Side-chain substitutions in a nanobody against a BrnT family toxin

The site on this bacterial BrnT family toxin posed a mixed chemical problem. Aliphatic side chains on its strands lay among acidic and basic groups, beside a helix rich in charged residues. A binder therefore had to cover nonpolar surface while finding partners for the polar groups it took out of water.

Target sequence: MPGQPECSNILLVKCEWDEHKSAANKAKHGFSFEDAERFDWDTAITDPDVRKDYGEDREIAIGCLDRSICVLVYTKRGGIVRIISLRKANKRERKHYEEAA

Starting nanobody (VHH), 126 residues: QVQLVESGGGLVQPGGSLRLSCAASGFNFSEFPMNWVRQPPGKGLEWVSGISGRRGKPTYADSVEGRFTIIRDNDKKMVYLQMTSLKTEDTAVYYCAKDHLLHPAAENPERLLPSEGQGTQVTVSS

A model of the two together, with the target as the first chain:
Amino acid sequence: MPGQPECSNILLVKCEWDEHKSAANKAKHGFSFEDAERFDWDTAITDPDVRKDYGEDREIAIGCLDRSICVLVYTKRGGIVRIISLRKANKRERKHYEEAA
Amino acid sequence: QVQLVESGGGLVQPGGSLRLSCAASGFNFSEFPMNWVRQPPGKGLEWVSGISGRRGKPTYADSVEGRFTIIRDNDKKMVYLQMTSLKTEDTAVYYCAKDHLLHPAAENPERLLPSEGQGTQVTVSS
């Protein structure tokens, strides 16, 4: 039985990540992957990541993180979310989220 | 496993009308904008029209505005394109396209995913 820490207060989602990649994401986008623990999965919109063939099933979520709308790229393995990148949504992406919500 | 099935194409004379249909499945339909994109013979893909998710706000390419009407039915998971005053330059294969997150069809018509639909042929000729 997994005894892993919960990722979100709103949805029981367990997260994992590579710490070196988290530090790189913070340098590039201003977010560490620990910030994803405040991501609102309950109201997020998700979609497969179809930008290219990654050789794995990547997904994209757009949703609220603190006072921002953010884009989270991740994969799922056995009910665990593995975080790949995290950044603020641009204007077009924020509009999509707001019009769907 | 997005699936989009287009239908309603055919041969029509200039000035005629057609209504295209798109049946959608495999995703939360009302959360995503839907689009019509066309490929004229020997040319690349061209965005035609889009419609937002729950609010149903339509947009149109300049070349079709006033002649085409996009409609969605979220309960039936259907998108339609009502075409009137058809011209020979409207001849194309018409594809239904879902906006994917980060890859909207209006900005990236050339990236239509082959597995999402096969299109329906519209031929306008005298």

All structures and effects described here were computed, and no binding was measured. Numbering runs sequentially along each chain and follows no antibody scheme. Every substitution was in the binder, and target residues are identified as such. Each design was made from and compared with the working design, the best up to that point, and substitutions were carried forward only where stated.

S30V, in CDR1, raised predicted affinity sharply over the starting nanobody and entered the working design. S30 had made no steady target contact, and valine only grazed target A100. In CDR2, however, binder R54 and R55 gained backbone-to-backbone hydrogen bonds with target E99, against which R55 also packed, while binder E107 stopped packing against target R92. The valine's own contact did not explain the gain, which may have come from a better seating of the neighboring loop.

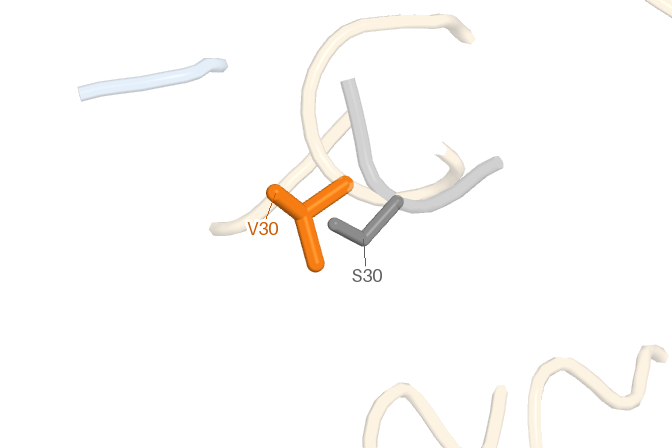
S30V, with the old side chain gray and the new one orange; target residues, blue in the close-ups, are too distant to be drawn here. Each close-up shows one of several predicted models, with close polar atoms joined by dashes; the discussion ignores those that don't recur across predictions.

Predicted binding deteriorated greatly after F32L in CDR1 and E107R in CDR3. F32 had rested against target I45, D47 and H96, and E107 had formed a salt bridge with target R92. The variant could not be placed reliably on the toxin. Either losing a ring that spanned strand and helix or setting arginine against arginine could have been responsible.

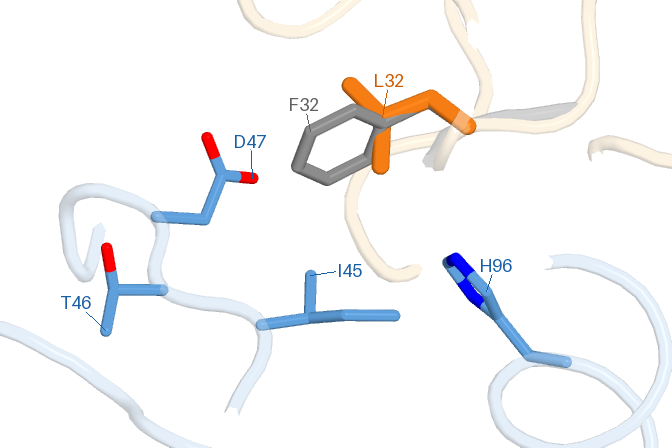
F32L, overlaid on the earlier design's pose, with target I45, T46, D47 and H96.

K57R in CDR2 and H103W in CDR3 together improved modelled binding, and both were kept. Arginine preserved the lysine's salt bridge with target E99 and added packing against it, while binder S52 gained a hydrogen bond to the same glutamate. Tryptophan lay against target R51, as histidine had. The broad guanidinium group may have helped surround the carboxylate, but neither substitution was tested alone.

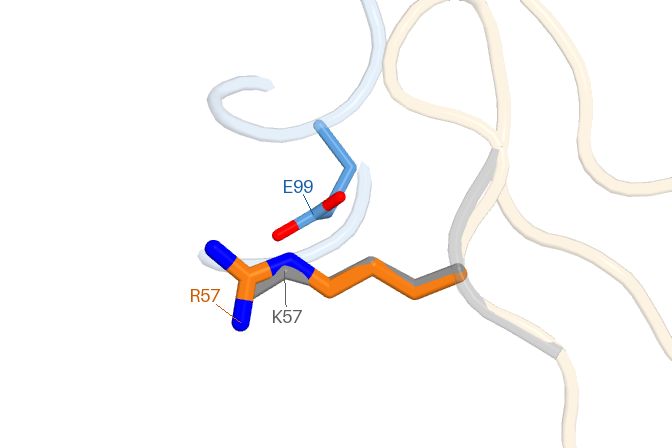
K57R beside target E99.

G53R, in CDR2, was predicted to leave the binder holding the target far less tightly. Glycine had only brushed target E99, and the arginine variant had no dependable binding geometry. With the flanking binder residues hydrogen bonded to that glutamate, there was probably little room for a long side chain.

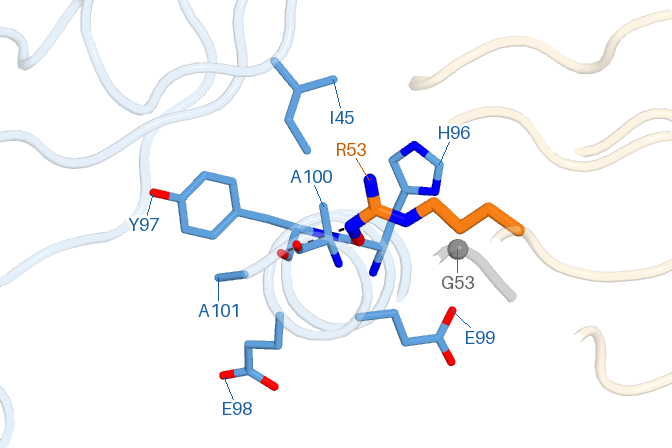
G53R with target I45 and the stretch from H96 to A101.

Computed affinity fell steeply with K98D, at the base of CDR3. The lysine had formed a salt bridge with target D47, and no credible complex emerged after its replacement. Aspartate would remove that attraction and put a like charge nearby, a likely reason for the loss.

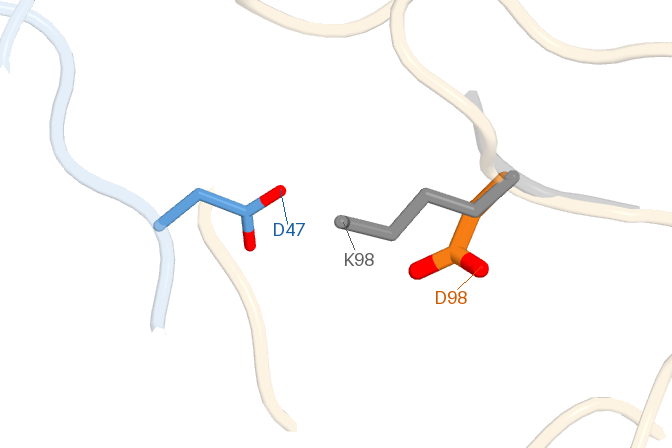
K98D, overlaid on the earlier design's pose, with target D47.

Binding in the model became much weaker after H100K in CDR3. Histidine had lain against target V50, whereas the lysine variant's position on the target was uncertain. A flat ring may suit this nonpolar neighbor better than a flexible, charged chain does, even with target D47 close by.

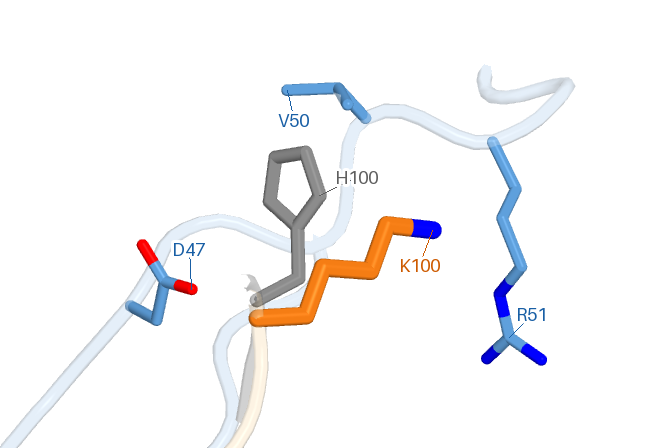
H100K, overlaid on the earlier design's pose, with target D47, V50 and R51.

G53N and R54L, adjacent in CDR2, greatly weakened predicted binding. G53 had made only glancing contact with target E99, but R54 had hydrogen bonded to the backbone of target E99 and A100 and packed against target A100 and A101. No trustworthy arrangement was found for the variant. Crowding at the glycine position, loss of the arginine's hold on the toxin's C-terminus, or both could account for this.

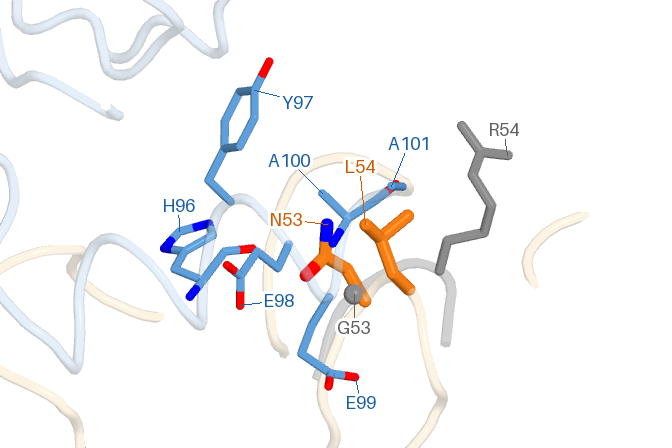
G53N and R54L, overlaid on the earlier design's pose, with target H96 through A101.

With L101V in CDR3, the binder was expected to bind far less tightly. Leucine had nestled among target I45, T46, D47, I60 and I62, with backbone hydrogen bonds to target D47 and R92. Valine kept most of this but lost target I62 and the bond to R92, and the binder shifted. Binder P33, S52 and G53 gained contacts at the toxin's C-terminus, while E31 lost target I45 and H96, and F32 also lost H96. The shorter, beta-branched side chain apparently could not fill the hydrophobic patch from the original position.

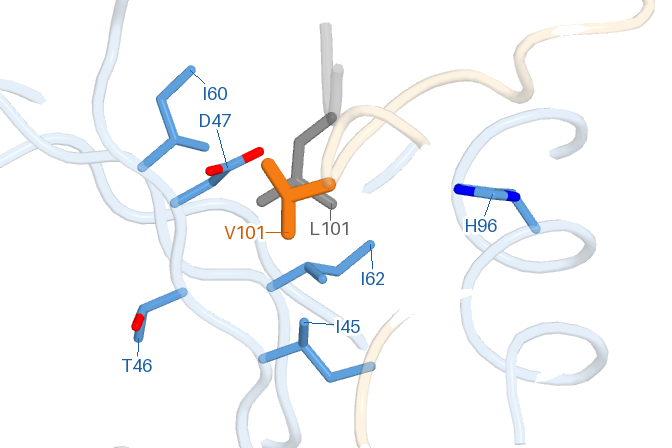
L101V among target I45, T46, D47, I60, I62 and H96.

L101Y brought a large drop in predicted affinity. Where leucine had fitted against target I45, I60 and I62, the tyrosine variant found no well-defined placement. Its rigid ring and hydroxyl were probably too large and too polar for that aliphatic surface.

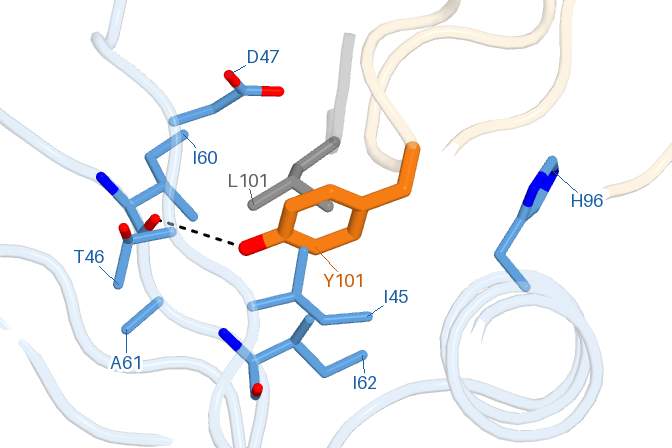
L101Y among target I45, T46, D47, I60, A61, I62 and H96.

Computed binding improved after P104S in CDR3, which joined the working design. Proline had packed against target R92, and serine scarcely reached it. Nearby, however, binder H100 gained a hydrogen bond to the backbone of target P48, L101 gained packing against target H96, and L102 gained a backbone hydrogen bond to target R92. Binder W103 lost its packing with target R51. Removing proline's backbone constraint may have let the preceding residues settle more closely.

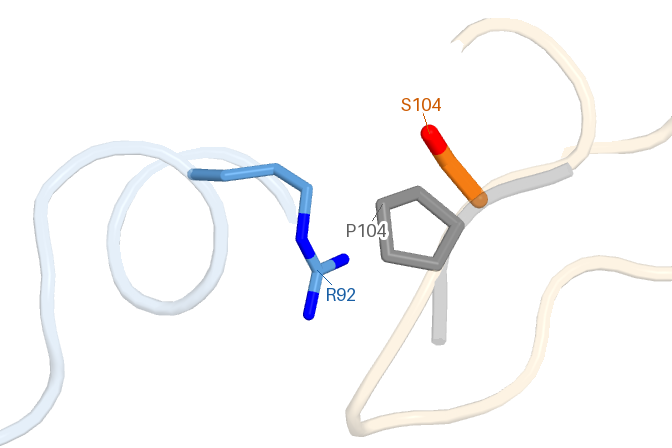
P104S beside target R92.

K98R with E107R weakened modelled binding severely. K98 had been paired with target D47, while E107 now only skimmed target R92, and the variant gave no reliable complex. Arginine kept the charge at position 98 but may have fitted poorly there, and at position 107 it may have repelled target R92. The effects could not be separated.

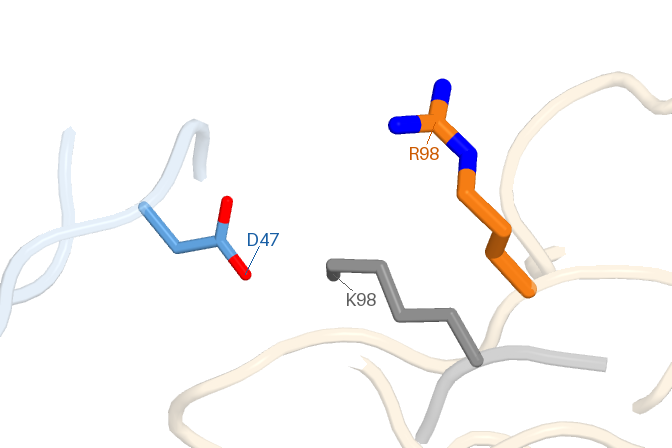
K98R beside target D47.

R55N, in CDR2, was predicted to leave the binder less tightly bound. Arginine had packed against target E99 and hydrogen bonded to the backbone of target E99 and A101, whereas asparagine made only marginal contact with E99. Binder S52 and R54 also lost hydrogen bonds to that glutamate, and R57 lost its packing there. The long side chain thus seemed to help hold the whole loop against the end of the helix.

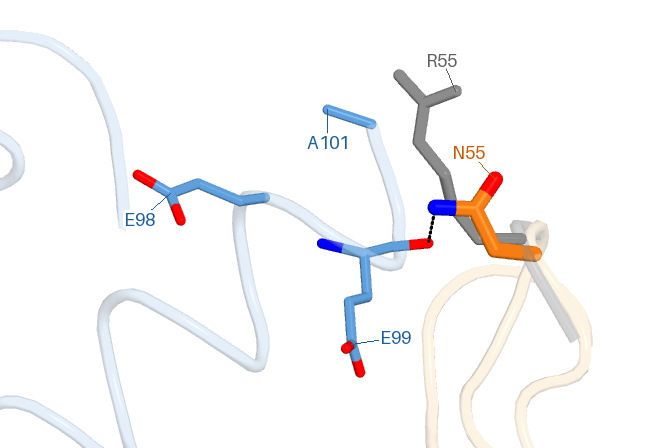
R55N with target E98, E99 and A101.

Predicted affinity declined with P33A in CDR1. Proline had pressed against target H96, which alanine hardly reached. Binder F32 also lost its packing with that histidine, as did R54 with target A101. The proline ring probably supplied both contact surface and a backbone shape that positioned its neighbor.

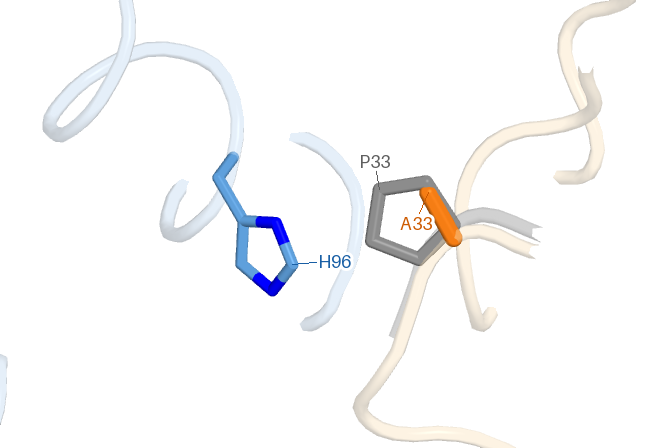
P33A beside target H96.

Modelled binding deteriorated sharply after P33H. In place of proline's close contact with target H96, there was no convincing bound arrangement. Histidine may have been too bulky for the space, and it lacked proline's restraint on the backbone.

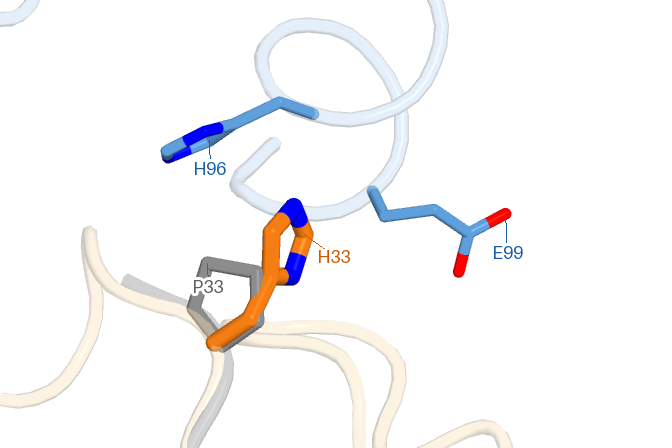
P33H, overlaid on the earlier design's pose, with target H96 and E99.

D99R and E107V, both in CDR3, weakened computed binding by a wide margin. Binder D99 had only grazed target D47, and E107 had only grazed target R92, yet the variant could not be positioned with confidence. Such light contacts did not explain the loss, although the altered charges might have disturbed the loop's own conformation.

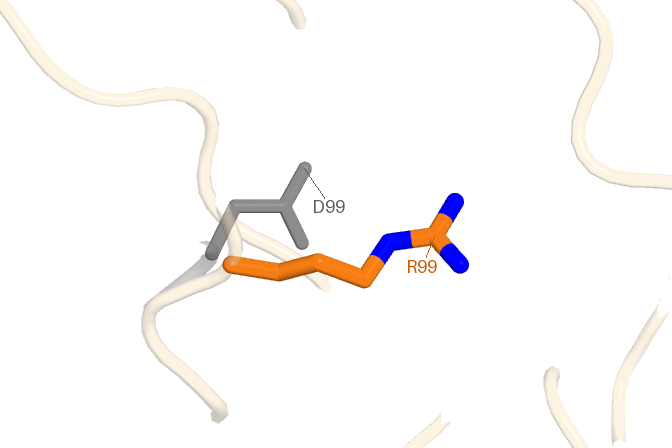
D99R, overlaid on the earlier design's pose, with no target residue near enough to be drawn.

L101P was expected to leave the binder with a much looser hold. Leucine had covered the aliphatic patch and target H96, with backbone hydrogen bonds to target D47 and R92, and the proline variant had no settled placement. Proline has neither leucine's reach nor a backbone NH, so packing and hydrogen bonding may both have suffered.

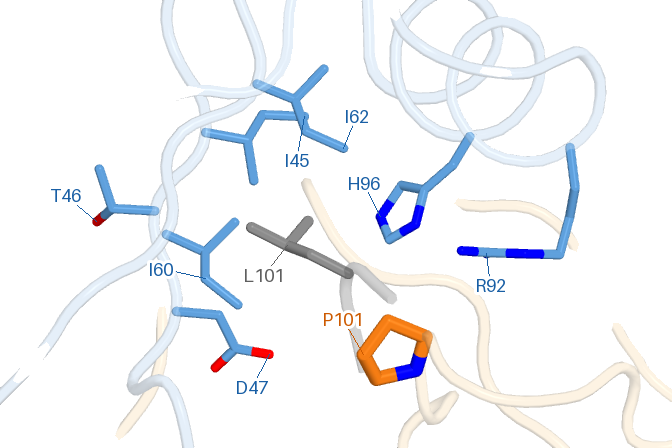
L101P, overlaid on the earlier design's pose, with target I45, D47, I60, I62, R92 and H96.

Computed affinity was far lower with P33N. Proline's packing against target H96 gave way to an uncertain binding geometry. A polar amide was probably a poor substitute for the compact ring, which neither alanine nor histidine had matched.

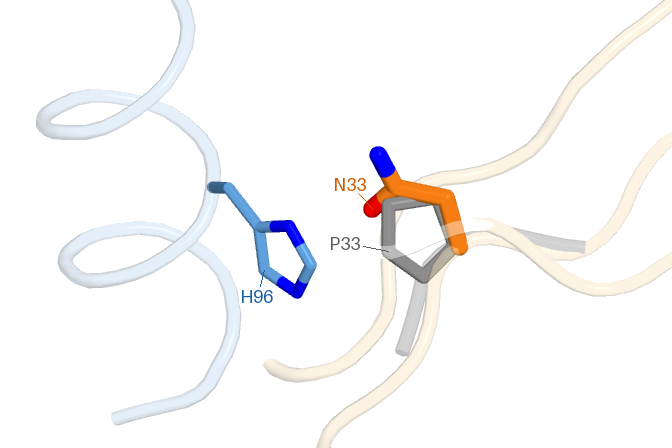
P33N, overlaid on the earlier design's pose, with target H96.

Predicted binding worsened greatly after L101W and E107N. L101 had sat against target I45, I60, I62 and H96, among others, while E107 had made slight contact with target R92. No dependable complex was obtained. An oversized indole would be consistent with the other results at position 101, although a contribution from E107N could not be excluded.

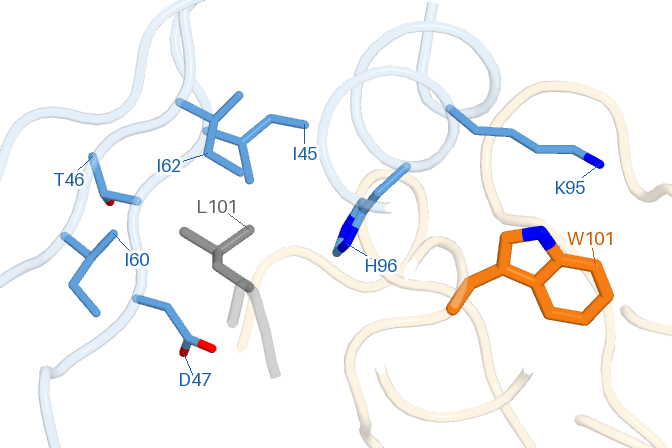
L101W, overlaid on the earlier design's pose, with target I45, D47, I60, I62, K95 and H96.

E31A in CDR1 and L102F in CDR3 strongly weakened modelled binding. Alanine retained the glutamate's packing against target I45 and its backbone hydrogen bond to target H96. Phenylalanine kept leucine's contacts with target R51 and I60 and spread onto target D49 and V50, but lost the backbone hydrogen bond to target R92. Binder H100 also lost its bond to target P48, and W103 its packing with target V50. The larger ring may have displaced CDR3, though neither substitution was isolated.

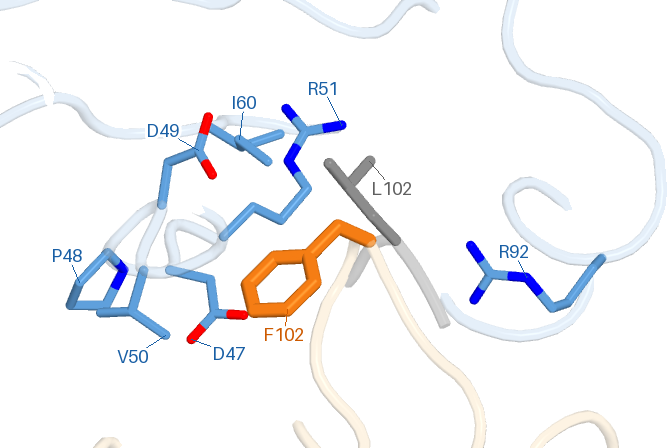
L102F with target D47 through R51, I60 and R92.

The best design overall carried S30V, K57R, H103W and P104S. It was predicted to bind far better than the starting nanobody, and its interface was modelled with confidence.

Final sequence: QVQLVESGGGLVQPGGSLRLSCAASGFNFVEFPMNWVRQPPGKGLEWVSGISGRRGRPTYADSVEGRFTIIRDNDKKMVYLQMTSLKTEDTAVYYCAKDHLLWSAAENPERLLPSEGQGTQVTVSS

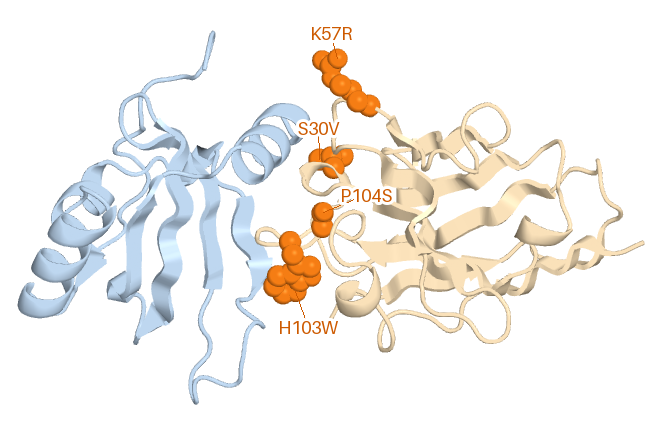
The final complex, with the target pale blue, the binder pale orange and the side chains that differ from the start as orange spheres.

The predictions favored a binder that seated leucine at position 101 on the target's I45, I60 and I62 patch, with lysine at 98 pairing with target D47. Around this center, the preferred CDR3 had histidine at 100 bonding to the backbone of target P48, leucine at 102 against target R51 and I60, and serine in place of proline at 104. Tryptophan at 103 lay against target V50, though its separate value was unknown. In CDR1, F32 and the compact P33 covered target H96, and valine was favored over serine at 30 despite little direct contact. In CDR2, the favored arrangement was glycine at 53, with S52 and arginines at 54, 55 and 57 engaging target E99 and the C-terminal backbone.

The predictions disfavored shorter, cyclic or aromatic replacements for binder L101, an acid at 98, lysine at 100, bulk at 53, asparagine at 55 and every tested replacement of P33. Leucine at 32, phenylalanine at 102 and changes to E107 appeared only in unfavorable pairs, so the case against each was less certain. Overall, they favored side chains that fitted the available space and preserved the backbone hydrogen bonds of the loops around them.